Antibody Fv design against an HMA domain-containing protein from Liquorilactobacillus

Target sequence: MEQEKVVISGMKCSGCVDKVQNSFQKLAGVSDVKVSLADKQAVFNGHASLAELNTALAGTHYHAEKIID

Starting Fv (heavy-chain residues prefixed H:, light-chain L:, target residues unprefixed, each chain numbered sequentially): VH: QVQLQQSGAELMKPGASVKISCKATGYTFTSYDIEWVKQRPGHGLEWIGEITPRYDLSHYNEKFKGKATFTADKSSNTAYMQLSSLTSEDSAVYYCARFVAGEEDHYQYWGQGTSVTVSS VL: DIKMTQSPSSMYASLGERVTITCKASQDVKGFVNWFQQKPGKSPKTLIYRASNLEDGVPSRFSGSGSGQDYSLTISSLEYEDMGIYYCLQFFDAYVTFGSGTKLEIK

The two are predicted to dock like this:
Amino acid sequence: MEQEKVVISGMKCSGCVDKVQNSFQKLAGVSDVKVSLADKQAVFNGHASLAELNTALAGTHYHAEKIID
Amino acid sequence: QVQLQQSGAELMKPGASVKISCKATGYTFTSYDIEWVKQRPGHGLEWIGEITPRYDLSHYNEKFKGKATFTADKSSNTAYMQLSSLTSEDSAVYYCARFVAGEEDHYQYWGQGTSVTVSS
Amino acid sequence: DIKMTQSPSSMYASLGERVTITCKASQDVKGFVNWFQQKPGKSPKTLIYRASNLEDGVPSRFSGSGSGQDYSLTISSLEYEDMGIYYCLQFFDAYVTFGSGTKLEIK
């Protein structure tokens, strides 16, 4: 399974982590979402573009900033 | 011992720019965000925004977009805030702070403050 | 933005008196509220983190409570050194917001 790591801005607490995780788990082609407050990252199996990730975060103050390897 | 040491007081003319520094010691600089806060008498405290040094990413309160710009120098463990196009409304004490690093690290630290005075 | 409505704006109290300061959030902030004290000419000092936890080195006469939208800071027996301005803040949202402050004076 391919993994992608994405840097997320705006997360300050565990509630933030849960919101981001729940938003990304709804995306088609994405599974096993893990969000780290300490790393400011979400890691998941599959593939999603920044545009798709930010559409999933619409209406929040969180933003998917860049995909890293 | 965690310490945030800010640059000294600034007396500025309208229309100028000023750059305030915040040197971090006693912890891993790239592991925590640096918050910036404005304090004016009669206007309370306002969160300006934050920088994430690990990724060099800044997140601004919409009210301060275009006014404040954050940078960080990882080699000197120093965060910076630049205020542009200064007016008397920018006269304030500015703090850098490290508020929270998740649930397991609850300690919050404040710099000593930097007074900026813009002459009218 | 989440608004933090702090009250009272100022108060006078006697040494040994029980003092309570409140903050009401405009929405549920899940206990992500800190309380801090600022004395004249000094930088802020955190007293209470995550609603009810006493920061290391802070006297046990300080306590915090609350959940949801309603939070309070209590000083069980006021000491002369407790004069200053007290603030709440919330960090549940990406934007940090502050209460307007409570100036505590001793009569």

All structures and outcomes here were computed rather than measured, with the effect of each edit inferred from the modelled interface.

Trial 1 combined H:Y55->V and L:D93->T, and the predicted effect was strongly negative. In the starting design, H:Y55 in CDR-H2 lay against V7 and K40 and hydrogen-bonded to Q41 and the D39 backbone, while L:D93 in CDR-L3 packed against and hydrogen-bonded to target H61. Valine lacks tyrosine's reach and hydroxyl, and threonine lacks aspartate's charge. The variant could not be docked reliably, and neither edit could be blamed alone.

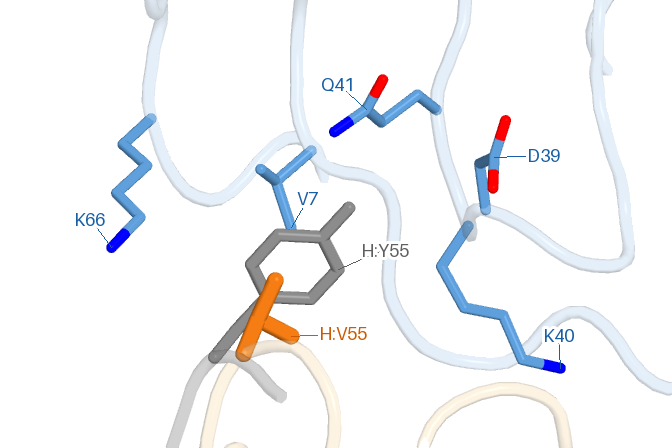
H:Y55->V near target V7, D39, K40 and Q41, with the old side chain gray, the new one orange and target residues blue. Throughout, dashed lines are the polar contacts of just the one model drawn; the discussion ignores those that don't recur across predictions.

Trial 2 made H:H59->R in CDR-H2, with an essentially neutral predicted effect. The histidine had only grazed G10 and target H61. The longer arginine hydrogen-bonded to S9 and the H61 backbone and packed along S9, G10, H61 and Y62, while H:E35 gained a salt bridge to K12. These additions brought no evident benefit, and the starting design remained the incumbent.

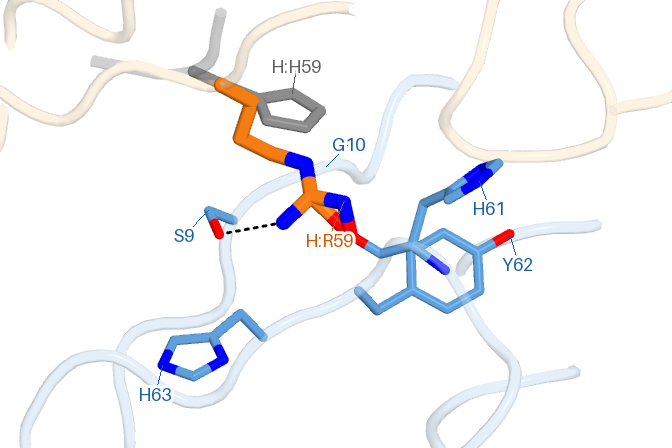
H:H59->R beside target S9, G10, H61 and Y62.

In trial 3, H:Y55->F, L:D93->E and L:A94->K together had a strongly negative predicted effect. No dependable pose emerged. Phenylalanine kept the ring but not the hydroxyl, and glutamate lengthened the side chain that had met target H61. L:A94 had fitted against G10 and H61, with its backbone hydrogen-bonded to K12, so lysine may have been too large or too positive there. Any of the three could have been responsible.

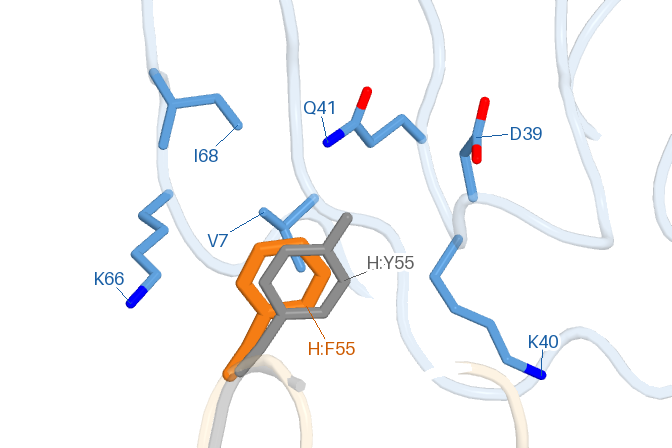
H:Y55->F near target V7, D39, K40 and Q41.

Trial 4 paired H:A101->E in CDR-H3 with L:F91->Y in CDR-L3. The predicted effect was positive, and the variant became the incumbent. Where alanine had made no stable contact, H:E101 packed against C13 and formed a main-chain hydrogen bond with the K12 backbone. L:Y91 kept the phenylalanine's contact with K12 and added C13, and H:V100 now reached L37. A closer fit around the K12 loop probably explained the gain, though the edits were not tested separately.

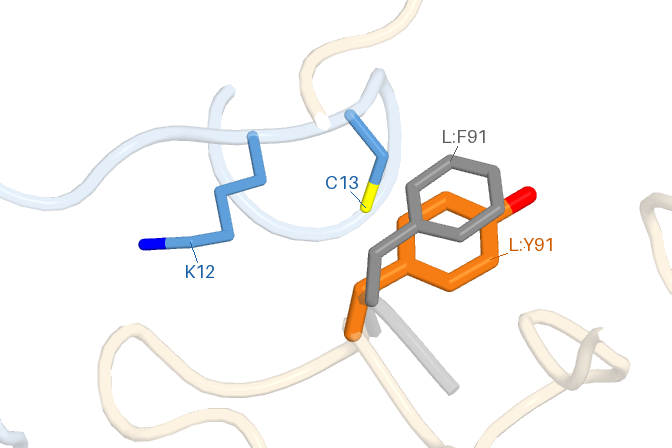
L:F91->Y beside target K12 and C13.

For L:D93->H in trial 5, the predicted effect was negative. The aspartate's hydrogen bond and packing with target H61 gave way to glancing contact with K19 and Y62. H:V100 also lost L37, H:E101 lost its backbone bond, and L:Y91 lost K12, suggesting that the disturbance spread across the interface.

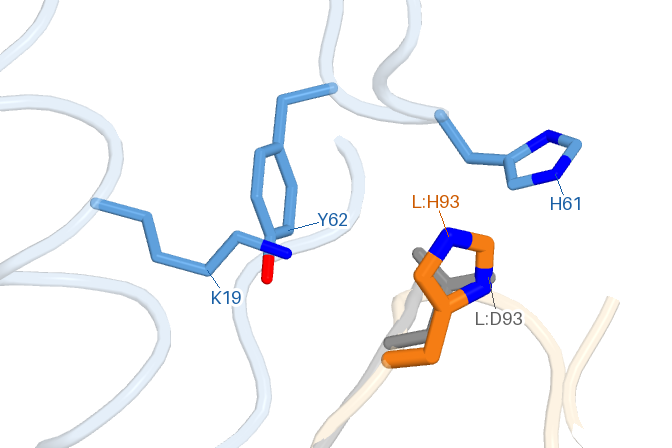
L:D93->H near target K19, H61 and Y62.

Trial 6 introduced L:K30->Y in CDR-L1 and gave a negative predicted effect. Neither side chain held a contact with the target, but the backbone hydrogen bond from L:F92 to K19 disappeared. Any influence was presumably indirect, perhaps through loop shape or the lost charge.

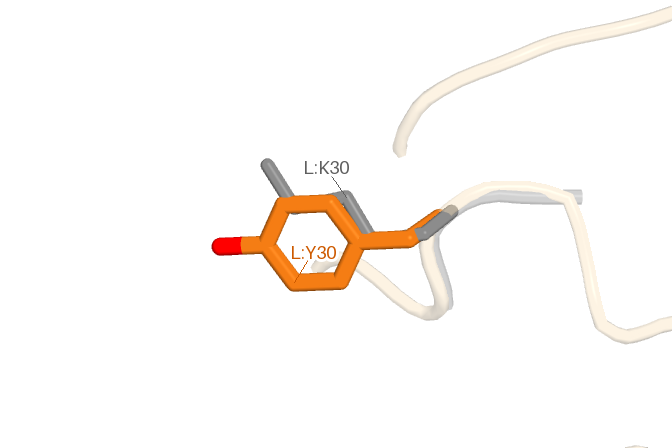
L:K30->Y, with no target residue close enough to be drawn.

The predicted effect of L:D93->V in trial 7 was negative. Valine, with no polar side-chain group, could not replace the hydrogen bond to target H61 and merely brushed K12. H:E101 lost C13, and L:F92 lost its backbone bond to K19. A branched hydrophobic residue seemed poorly suited to this polar spot.

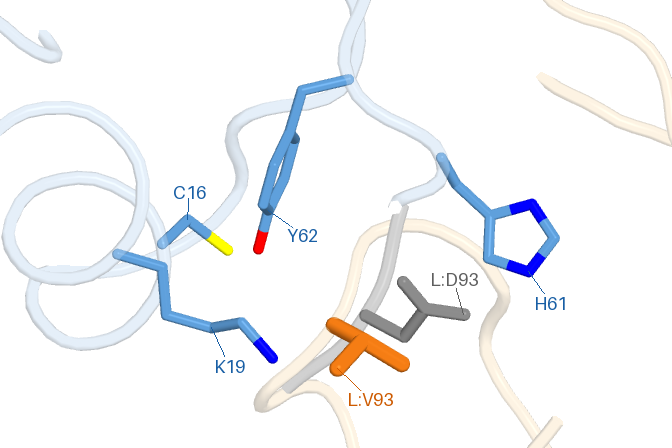
L:D93->V near target C16, K19, H61 and Y62.

Trial 8, L:V96->T in CDR-L3, had no appreciable predicted effect and was not carried forward. Valine had packed against K12, whereas the similarly shaped but more polar threonine hardly met it. Loosening this contact appeared tolerable.

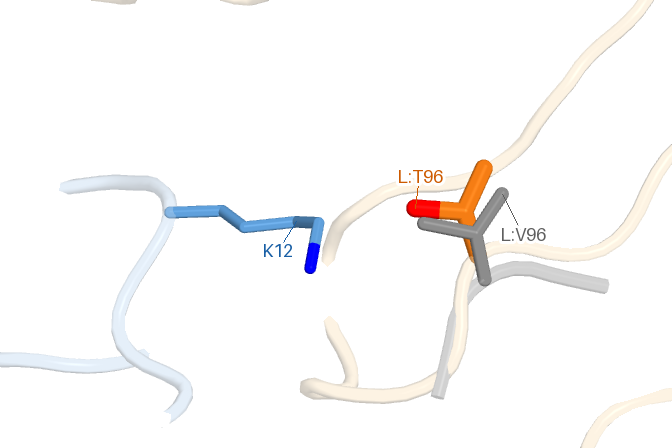
L:V96->T beside target K12.

With L:Y95->V in trial 9, the predicted effect was negative. Valine still packed against target H61, and L:D93 gained a salt bridge to K19. However, the H:V100 contact with L37 was lost, as were the backbone bonds from H:E101 to K12 and from L:F92 to K19. The larger aromatic residue may have helped position the surrounding loops.

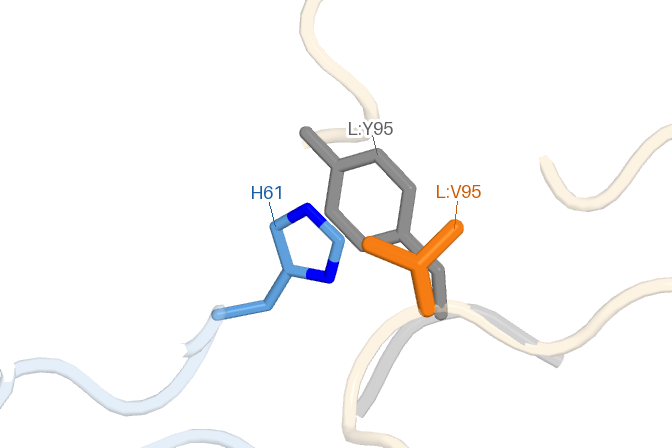
L:Y95->V beside target H61.

Trial 10 brought together H:D33->S, H:R54->Q and L:V96->G, for a negative predicted effect. H:D33 in CDR-H1 had formed a salt bridge with K40, and H:R54 in CDR-H2 another with D39. Their neutral replacements scarcely reached those partners, and glycine gave up most of the packing against K12. H:L57 picked up V7, but the H:V100 contact with L37 and the H:E101 backbone bond both went. Lost charge pairing was a plausible cause, although no edit was isolated.

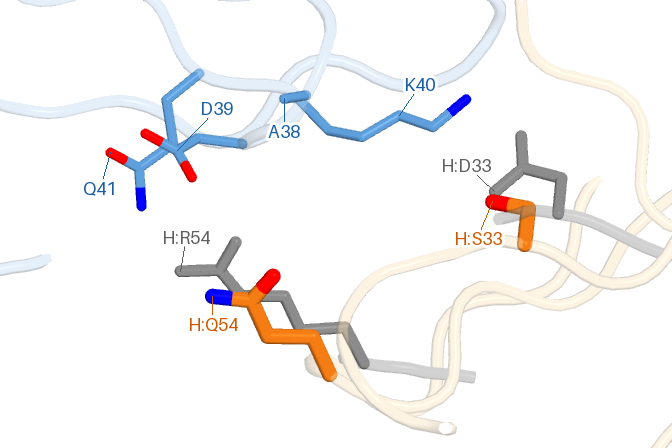
H:R54->Q and H:D33->S near target A38, D39, K40 and Q41.

In trial 11, the predicted effect of H:T52->D with H:V100->P was negative. In CDR-H2, aspartate turned the threonine's packing against K40 into a salt bridge, while in CDR-H3 proline abandoned the valine's contacts with K12 and L37. H:D33 and H:E101 gained salt bridges to K12, and the main-chain bond to K12 moved from H:E101 to H:G102. H:E101 also lost C13, and L:F32 lost G15. The extra charge pairs apparently did not compensate for the lost packing.

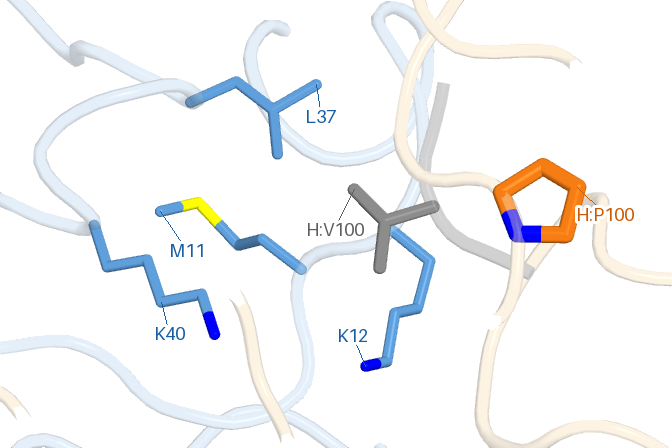
H:V100->P near target M11, K12, L37 and K40.

Trial 12 tested H:D33->P with H:Y55->S, and its predicted effect was strongly negative. The complex had no trustworthy pose. Proline could not pair with K40, and serine was probably too short to reproduce the tyrosine's contacts with V7, D39 and Q41. This matched the other H:Y55 replacements, though each had come with additional edits.

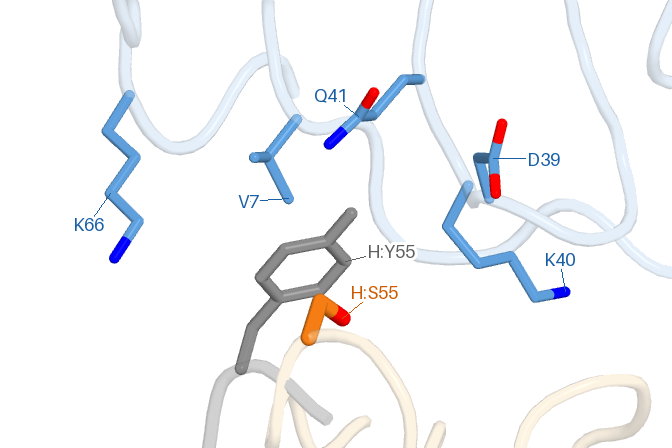
H:Y55->S near target V7, D39, K40 and Q41.

Trial 13 combined H:S31->K, H:V100->M and L:F92->M. Their predicted effect was positive, and all three entered the incumbent. In CDR-H1, serine had grazed K40, and lysine made no lasting contact. H:M100 kept K12 and L37 and extended to K40, as suits a long, flexible hydrophobic side chain lying among a leucine and two lysine stems. In CDR-L3, L:M92 retained G15 and the backbone bond to Y62 but gave up both packing and hydrogen bonding with K19. The wider reach of H:M100 could explain the gain, but was not tested alone.

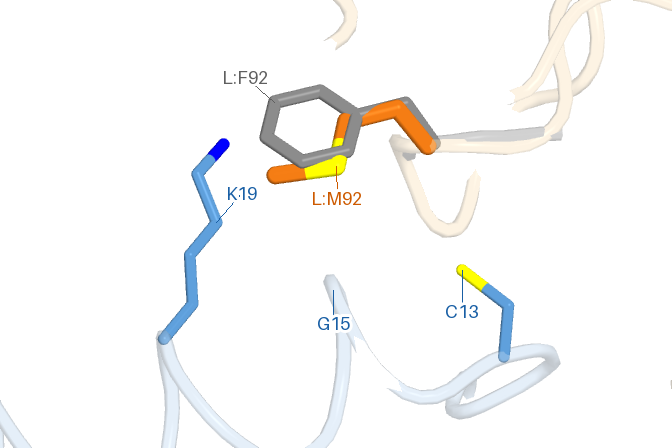
L:F92->M near target C13, G15 and K19.

Trial 14 repeated L:D93->H on this incumbent. The predicted effect was positive, and the edit was kept. Histidine traded the aspartate's contacts with target H61 for packing and a hydrogen bond with K19, and H:H59 gained packing against S9. The same edit had been unfavorable in trial 5, so its value depended on the surrounding sequence. Replacing L:F92 may have freed K19 to meet the histidine.

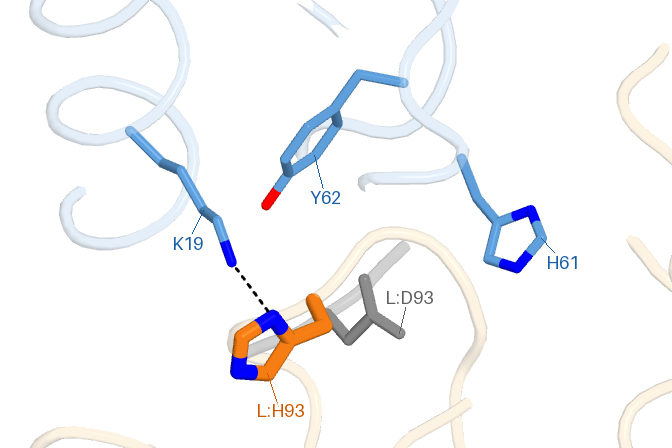
L:D93->H near target K19, H61 and Y62.

In trial 15, L:K30->Y and L:F32->W produced a strongly negative predicted effect. Position L:30 again made no stable contact. L:F32 in CDR-L1 had lain across C13, S14 and G15, but tryptophan lost S14, and H:E101 lost C13. The larger ring may have crowded this patch, although L:K30->Y had already been unfavorable alone on an earlier incumbent.

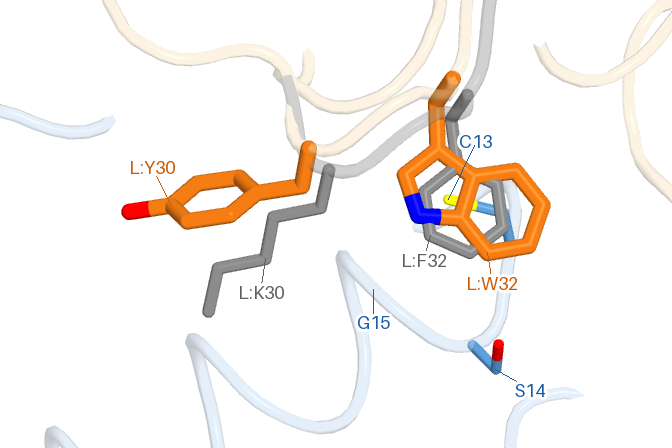
L:F32->W and L:K30->Y, with target C13, S14 and G15.

The best design was the trial 14 incumbent, carrying H:S31->K, H:V100->M, H:A101->E, L:F91->Y, L:F92->M and L:D93->H. Its predicted improvement over the start was large, although the modelled interface was only moderately certain.

Final Fv: VH: QVQLQQSGAELMKPGASVKISCKATGYTFTKYDIEWVKQRPGHGLEWIGEITPRYDLSHYNEKFKGKATFTADKSSNTAYMQLSSLTSEDSAVYYCARFMEGEEDHYQYWGQGTSVTVSS VL: DIKMTQSPSSMYASLGERVTITCKASQDVKGFVNWFQQKPGKSPKTLIYRASNLEDGVPSRFSGSGSGQDYSLTISSLEYEDMGIYYCLQYMHAYVTFGSGTKLEIK

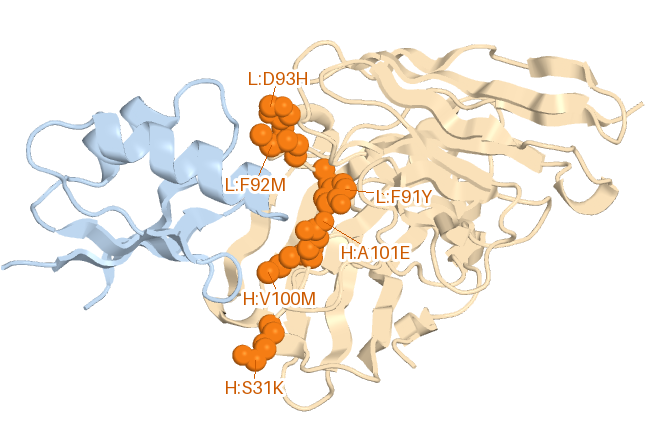
The final complex, with the target pale blue, the binder pale orange and side chains that differ from the start as orange spheres.

For this target, the predictions favored a close fit around K12 and C13. That fit came from H:M100 spanning K12, L37 and K40, H:E101 and L:Y91 against C13, and backbone bonds to K12 from H:E101 and L:A94, alongside the unedited H:E50 salt bridge. Around V7 and D39 to Q41, they favored tyrosine at H:55, an acid at H:33 and a base at H:54, though this evidence came only from combined edits. On the light chain, they favored phenylalanine at L:32, a small residue at L:94 and tyrosine at L:95. Position L:93 suited a hydrogen-bonding side chain, with aspartate facing target H61 or, in the background containing L:M92, histidine facing K19.

The predictions argued against valine at L:93 or L:95, tyrosine at L:30, and the combinations that replaced H:Y55, put proline at H:100 or enlarged L:F32. Added salt bridges did not by themselves improve a design, and several unfavorable variants shared a loss of CDR-H3 contact with K12, C13 or L37.